The target is a FeoA family protein from Ignavibacteriales.

Target sequence: MNNITLDKARKGNLITIVNLPGGEINAQLIRIGISEGETLACLQRLPGGTIILQKNRQEIAVGYDLAKNIKIILR

Starting binder: QNLDLDEAIFIFSREEEPEEEIEENYEEGTKRLKLIESSGLEKHFSKEEINYFKSKIEEMRKRLEKKRAQQ

Co-folded model of the target and the binder:
């Protein structure tokens, strides 16, 4: 389970953020609603690996390189 | 500096958001897409990904035009 990351989320999953990648990117992620303990819906995975998440009134697209560094739990 | 592109993060507003939030997300999304294109990084994305980003950004632009026309 330690290597389950956001790039593996699929359409219809609810996911909970476990760990962020660290560094300055964490502040940006937290500001947009991706913080440890948050649960988001995965709306789809685009061809190429981008993960589309829904948080409240927004869609958040997370590119593959970043998604593979965000640890999650599938619900 | 340009390594923010390995994070390729876009925020797309839904129809129900306030105009100010839509405008902020539209401006940021446009900047990110232009940066990806100008640095040659669109090759890290599929055409489907790029088309998705462009479509969502255009959707936000249309919503802003509609709201501004209602003044």
């Amino acid at each position: 389970m330690n290597n389950i990351t956001l790039d593996k989320a699929r359409k219809g999953n609810l996911i909970t953020i476990v760990n962020l990648p660290g560094g300055e990117i964490n502040a940006q992620l937290i500001r947009i609603g991706i913080s440890e303990g948050e649960t988001l819906a995965c709306l789809q995975r685009l061809p190429g690996g981008t993960i589309i998440l829904q948080k409240n009134r927004q869609e958040i697209a997370v590119g593959y390189d970043l998604a593979k560094n965000i640890k999650i739990i599938l619900r | 500096q340009n390594l923010d592109l390995d994070e390729a993060i876009f925020i797309f507003s839904r129809e129900e958001e306030p105009e100010e939030e839509i405008e902020e997300n539209y401006e940021e999304g446009t900047k990110r897409l232009k940066l990806i294109e100008s640095s040659g990084l669109e090759k890290h994305f599929s055409k489907e990904e790029i088309n998705y980003f462009k479509s969502k950004i255009e959707e936000m632009r249309k919503r802003l035009e509609k709201k501004r026309a209602q003044q």

All the structures and binding outcomes here come from computation, and none has been measured.

What does E7Q+A8V+F12I do to the starting binder? Glu7 lies against the target's Ile25 and Leu66, while Ala8 and Phe12 make backbone hydrogen bonds to its Gly63 and Glu59. The modelled interaction gets weaker. The backbone bonds survive, but Gln7 finds no lasting partner and the binder's Lys56 loses its salt bridge to Glu59, either of which may account for the drop.

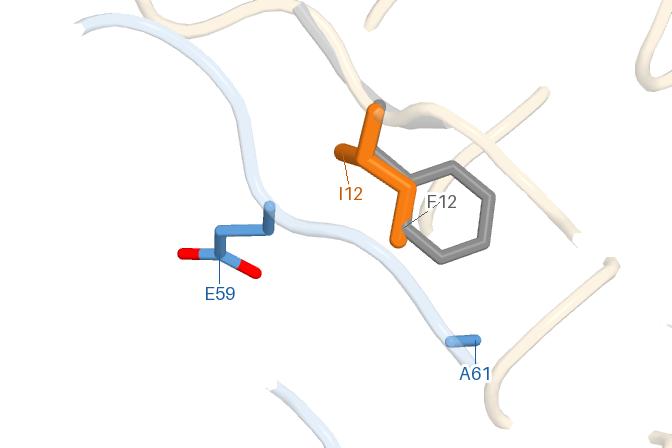
F12I beside the target's Glu59 and Ala61, with the old side chain gray, the new one orange and target residues blue. Only one of the repeated predictions is pictured each time, with dashes for its possible hydrogen bonds; only those that persist from model to model count as bonds in the text.

How about F12Y+E49V? Phe12 sits against the target's Glu59. Glu49, in the binder's second helix, nestles into the target's Leu46–Thr50 turn, hydrogen-bonding to the Gly49 and Thr50 backbone and to the Thr50 side chain. The pair is predicted to be severely damaging, with no reliable binding pose. Valine's side chain cannot accept those bonds, a likely cause, though Tyr12 may contribute.

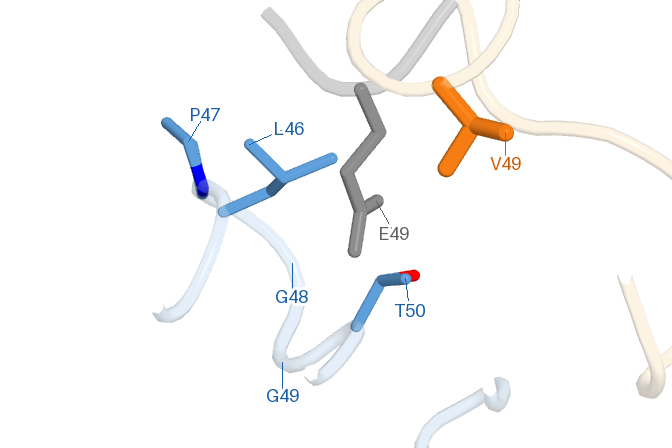
E49V at the target's Leu46–Thr50 turn.

What happens with D6G+E17G, both in binder loops? Asp6 has a backbone hydrogen bond to the target's Leu66, and Glu17 rests on its Arg57. The modelled interaction gets stronger, making this variant the baseline. The glycines only graze the target, but the binder's Leu5 now meets target residues Asp65 and Leu66. Added flexibility may let the loop settle differently.

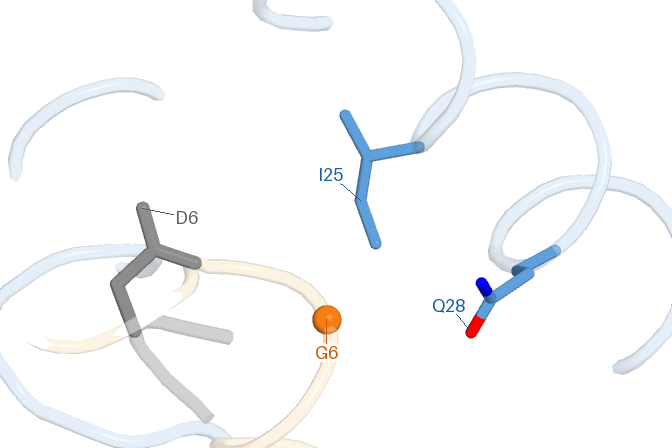
D6G near the target's Ile25 and Gln28, with the old binder laid onto the new pose.

Where does E7N+A8V+E21D lead? In the baseline, Glu7 has no stable partner, Ala8 touches and backbone-bonds to the target's Gly63, and Glu21 forms a salt bridge with its Arg57. The combination is predicted to be advantageous and is carried forward. Although that bridge goes, Asn7 reaches the target's Ile25, Ile9 gains its Ile32 and Ile60, and Phe10 gains its Ala61. Snugger packing along the binder's strand is a plausible reason.

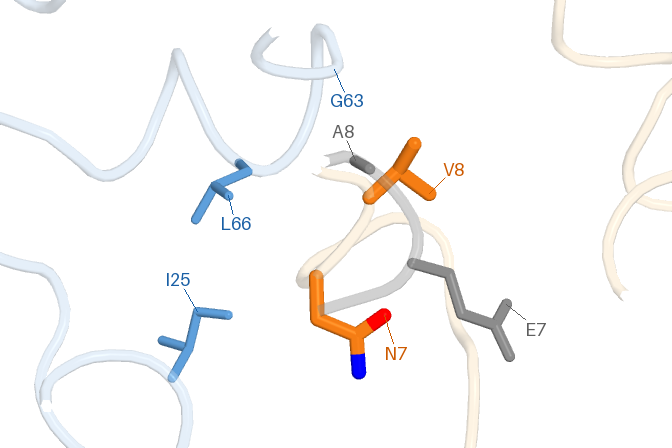
A8V and E7N with the target's Ile25, Gly63 and Leu66.

What is the effect of E49Q+F53V? Both binder residues contact the target's Thr50, Glu49 as part of its grip on the turn. The modelled interaction gets much weaker, and no dependable pose emerges. Glutamine keeps glutamate's shape but swaps a charged carboxylate for an amide, probably a poorer partner for backbone NH groups. Valine also offers less surface than phenylalanine.

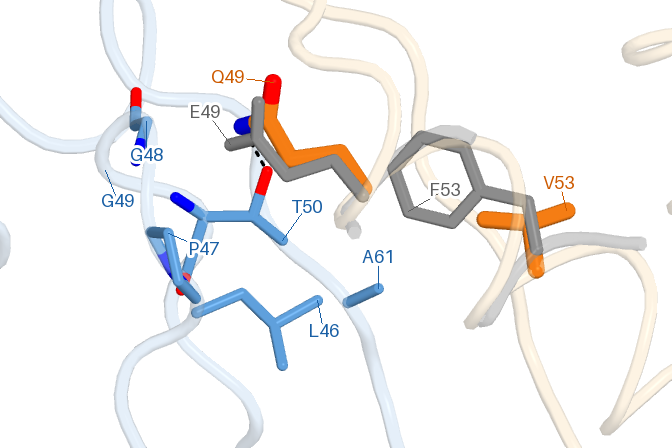
E49Q and F53V with the target's Leu46–Thr50 turn and Ala61.

And E48K+F53R, in the same helix? Glu48 leans on the target's Pro47, and Phe53 on its Thr50. This variant is predicted to be highly damaging, leaving the binder's placement uncertain. Burying a charged arginine in place of an aromatic ring could be costly, but Lys48 cannot be ruled out.

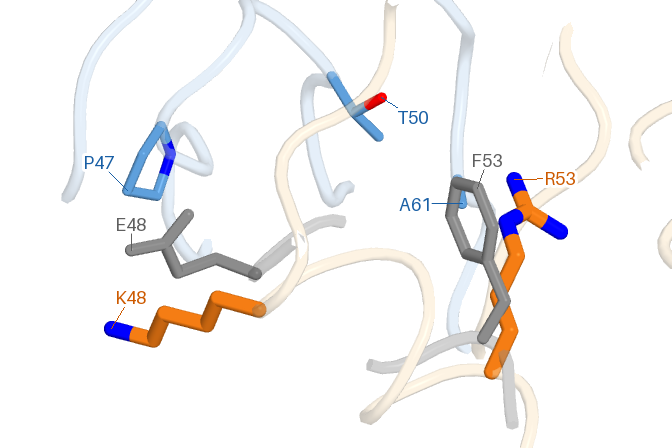
F53R and E48K near the target's Pro47, Thr50 and Ala61, with the variant laid onto the earlier pose.

How does E24D+S46L fare? Glu24 forms a salt bridge with the target's Arg31, and Ser46 hydrogen-bonds to the backbone of its Pro47. The modelled interaction weakens sharply. The shorter Asp24 loses the bridge, while the binder's new leucine touches Pro47 and Gly48 without a hydrogen bond. Extra nonpolar contact apparently does not repay the lost polar links.

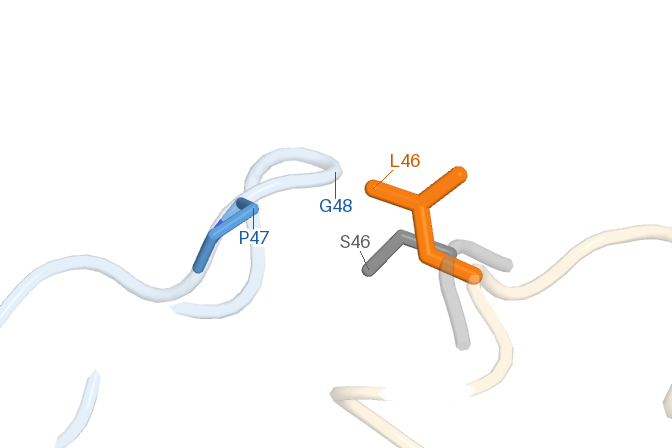
S46L beside the target's Pro47 and Gly48.

What comes of G17N+E49N? Gly17 just brushes the target's Arg57, whereas Glu49 is bonded into its turn. The prediction is heavy damage, with no clear docked arrangement. Asparagine is shorter than glutamate and neutral, so it may be unable to reproduce those bonds, although Asn17 could also disturb its loop.

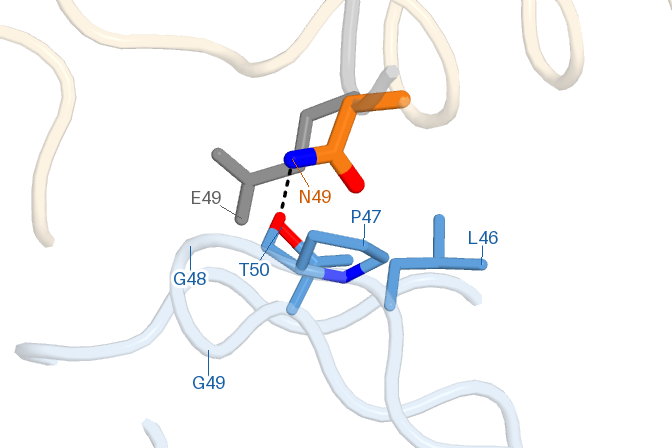
E49N at the target's Leu46–Thr50 turn.

What about I9T+E16K? The binder's Ile9 fits among the target's Ile32, Ile60 and Leu66, and Glu16 has a hydrogen bond to Arg57 that involves the backbone. The modelled interaction becomes far weaker, and the pose is unresolved. Threonine would bring a hydroxyl into a greasy pocket, and lysine a positive charge near arginine. Either could be responsible.

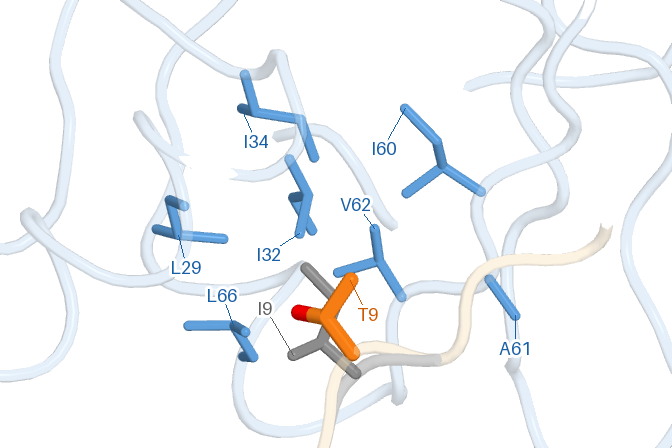
I9T among target residues including Leu29, Ile32, Ile60 and Leu66.

How does the complex respond to L5F+E24R+F45W? Leu5 contacts the target's Asp65, Glu24 pairs with its Arg31, and Phe45 skims its Thr50. The set is predicted to be very damaging. Trp45 reaches the target's Gly63, but Phe5 and Arg24 hold no consistent contacts. Reversing the charge opposite Arg31 is one likely cost.

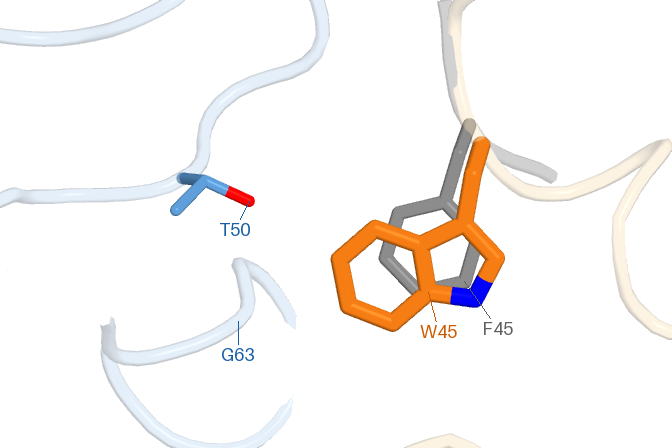
F45W with the target's Thr50 and Gly63.

What follows from N25L+E48S+Y52F? Asn25 lightly touches the target's Gln58, and Glu48 rests on its Pro47. The binder's Tyr52 covers target residues Leu46 and Ile52 and hydrogen-bonds to Glu59. The modelled interaction gets considerably weaker. All three replacements keep their neighbours, except that Phe52 has no hydroxyl for Glu59. That bond is the leading suspect, though some packing elsewhere also slips.

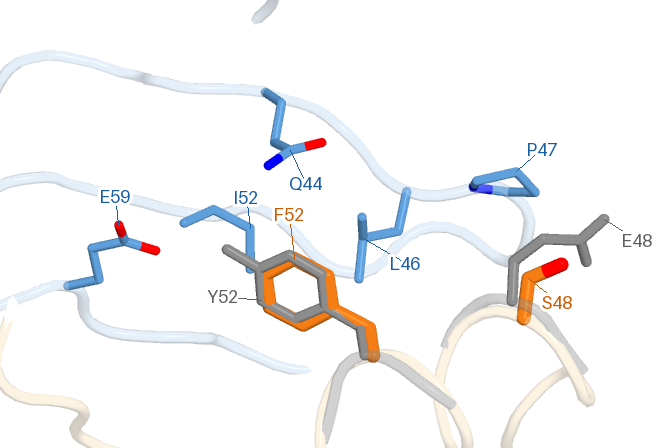
Y52F and E48S with the target's Leu46, Pro47, Ile52 and Glu59.

What does P18E+K56E change? Pro18 makes only glancing contact with the target's Arg57, and Lys56 forms a salt bridge with its Glu59. The substitutions are predicted to do major damage. Glu18 finds no regular partner, and Glu56 sits close to Glu59, probably turning attraction into repulsion.

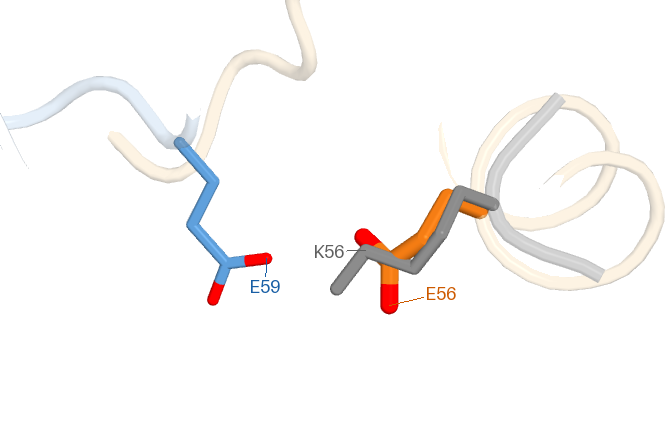
K56E opposite the target's Glu59.

How does F10L+E24D+E48P turn out? Phe10 both touches and backbone-bonds to the target's Ala61, Glu24 pairs with its Arg31, and Glu48 lies on its Pro47. The modelled interaction is much weaker. Pro48 keeps its contact, but Leu10 retains only the backbone bond, and Asp24 again misses the salt bridge. The shorter reach at positions 10 and 24 may be to blame.

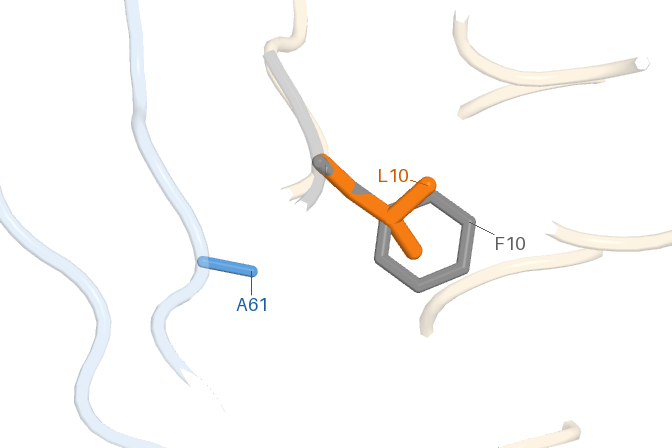
F10L beside the target's Ala61.

What happens under F12W+E49Y+K56R? Phe12 and Lys56 both engage the target's Glu59, and Glu49 holds its turn. The trio is predicted to be deeply damaging, and no trustworthy pose is found. Every replacement is bulkier, so crowding is possible, and tyrosine lacks the carboxylate that seems to suit the turn.

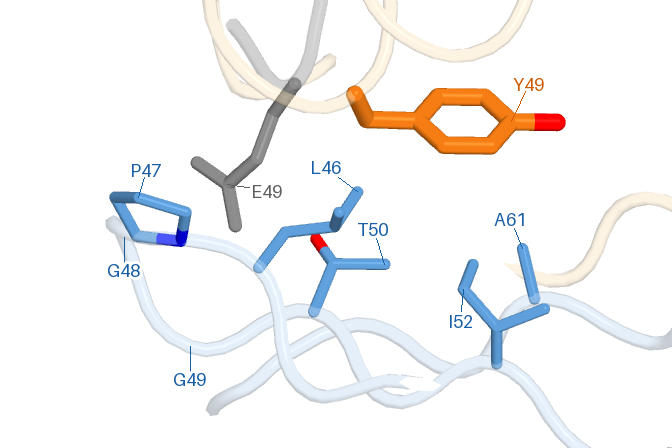
E49Y with the target's Leu46–Thr50 turn, Ile52 and Ala61.

And L5G+R14K+S46V? Leu5 touches the target's Asp65, Arg14 lies along its Arg57 and Gln58, and Ser46 bonds to its Pro47 backbone. The modelled interaction weakens greatly. Lys14 keeps the backbone bond to Arg57 and adds a hydrogen bond to the target's Gln54, but Gly5 loses contact and Val46 cannot replace serine's hydroxyl. Those losses, with looser strand packing, may outweigh the gain.

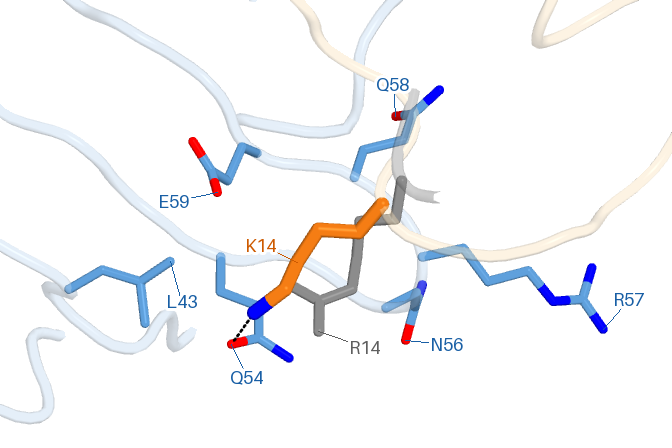
R14K among target residues including Gln54, Arg57, Gln58 and Glu59.

What do we get from I11V+R63M? Ile11, on the binder's strand, meets the target's Ile32 and Gln58, while the binder's Arg63 has no persistent target contact. The pair is predicted to be advantageous and becomes the baseline. Val11 keeps the same partners and Met63 stays clear of the target, so the contacts do not explain the gain.

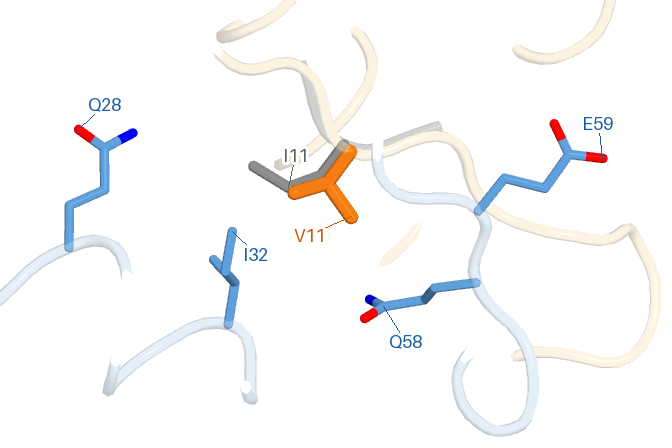
I11V with the target's Gln28, Ile32, Gln58 and Glu59.

Where does N7M+E49L take the design? Asn7 rests on the target's Ile25, and Glu49 still grips its turn. The modelled interaction gets far weaker. Met7 shifts to the target's Asp65 and Leu66, and Leu49 touches only Thr50. The turn's hydrogen bonds are gone, probably the main cost.

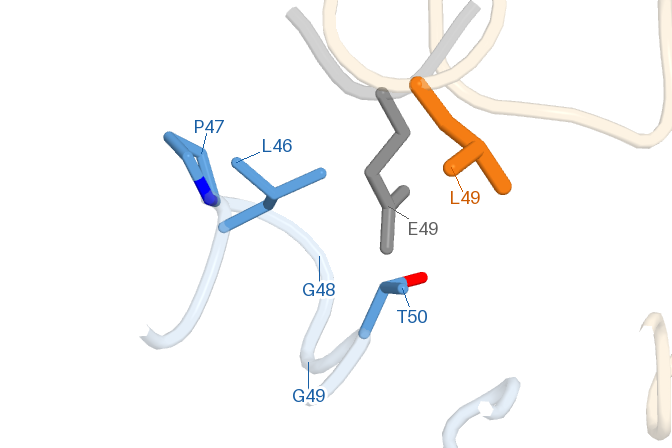
E49L at the target's Leu46–Thr50 turn.

How does L5Y+E49F compare? Leu5 sits against the target's Asp65, and Glu49 bonds to its Gly49 and Thr50. The variant is predicted to be strongly damaging. Tyr5 scarcely reaches the target's Gly63, and Phe49 lies on its Leu46 and Thr50 without hydrogen-bonding. Covering the turn seems a poor substitute for satisfying its polar groups.

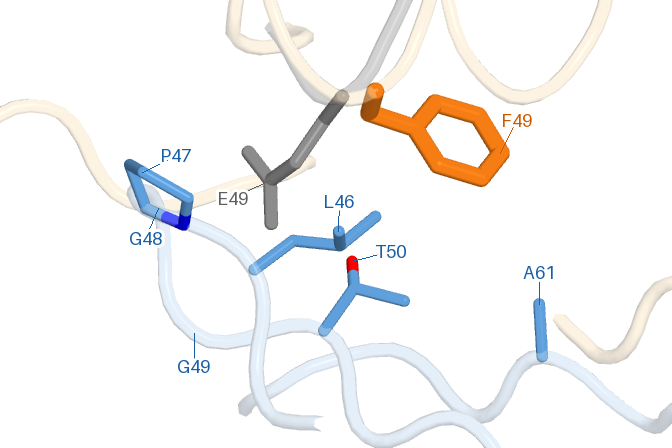
E49F with the target's Leu46–Thr50 turn and Ala61.

The best design overall carries D6G+E7N+A8V+I11V+E17G+E21D+R63M. Its modelled interaction is far stronger than the starting binder's, and its interface is predicted with confidence.

Final binder: QNLDLGNVIFVFSREEGPEEDIEENYEEGTKRLKLIESSGLEKHFSKEEINYFKSKIEEMRKMLEKKRAQQ

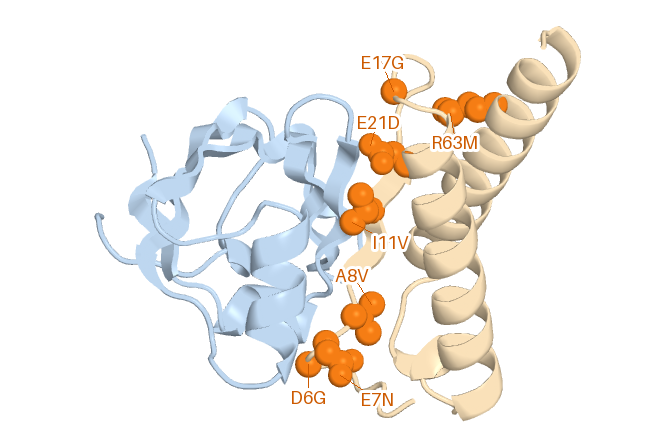
The final complex, with the target pale blue, the binder pale orange and side chains that differ from the start as orange spheres.

So what does this target want? Since substitutions always came in groups, preferences at single positions remain inferences. The predictions favor a binder strand paired with the target's edge, with backbone bonds from binder positions 8, 10, 12 and 14 to Gly63, Ala61, Glu59 and Arg57. Its side chains are best kept nonpolar: isoleucine at 9 for the target's Ile32, Ile60 and Leu66 pocket, valine at 11, and phenylalanine at 10 and 12.

At the target's Leu46–Thr50 turn, the predictions favor the binder's Glu49, with Ser46 and Phe53 alongside. Every variant that replaced Glu49 fared far worse. They also favor Tyr52 and Lys56 as partners for the target's Glu59, and the full-length Glu24 for its Arg31.

The predicted gains came with small loop residues and mostly modest substitutions around these anchors. The changes to avoid are trading hydrogen bonds for hydrophobic bulk, putting a polar group in the nonpolar pocket, and placing like charges opposite the target's Glu59 or Arg31.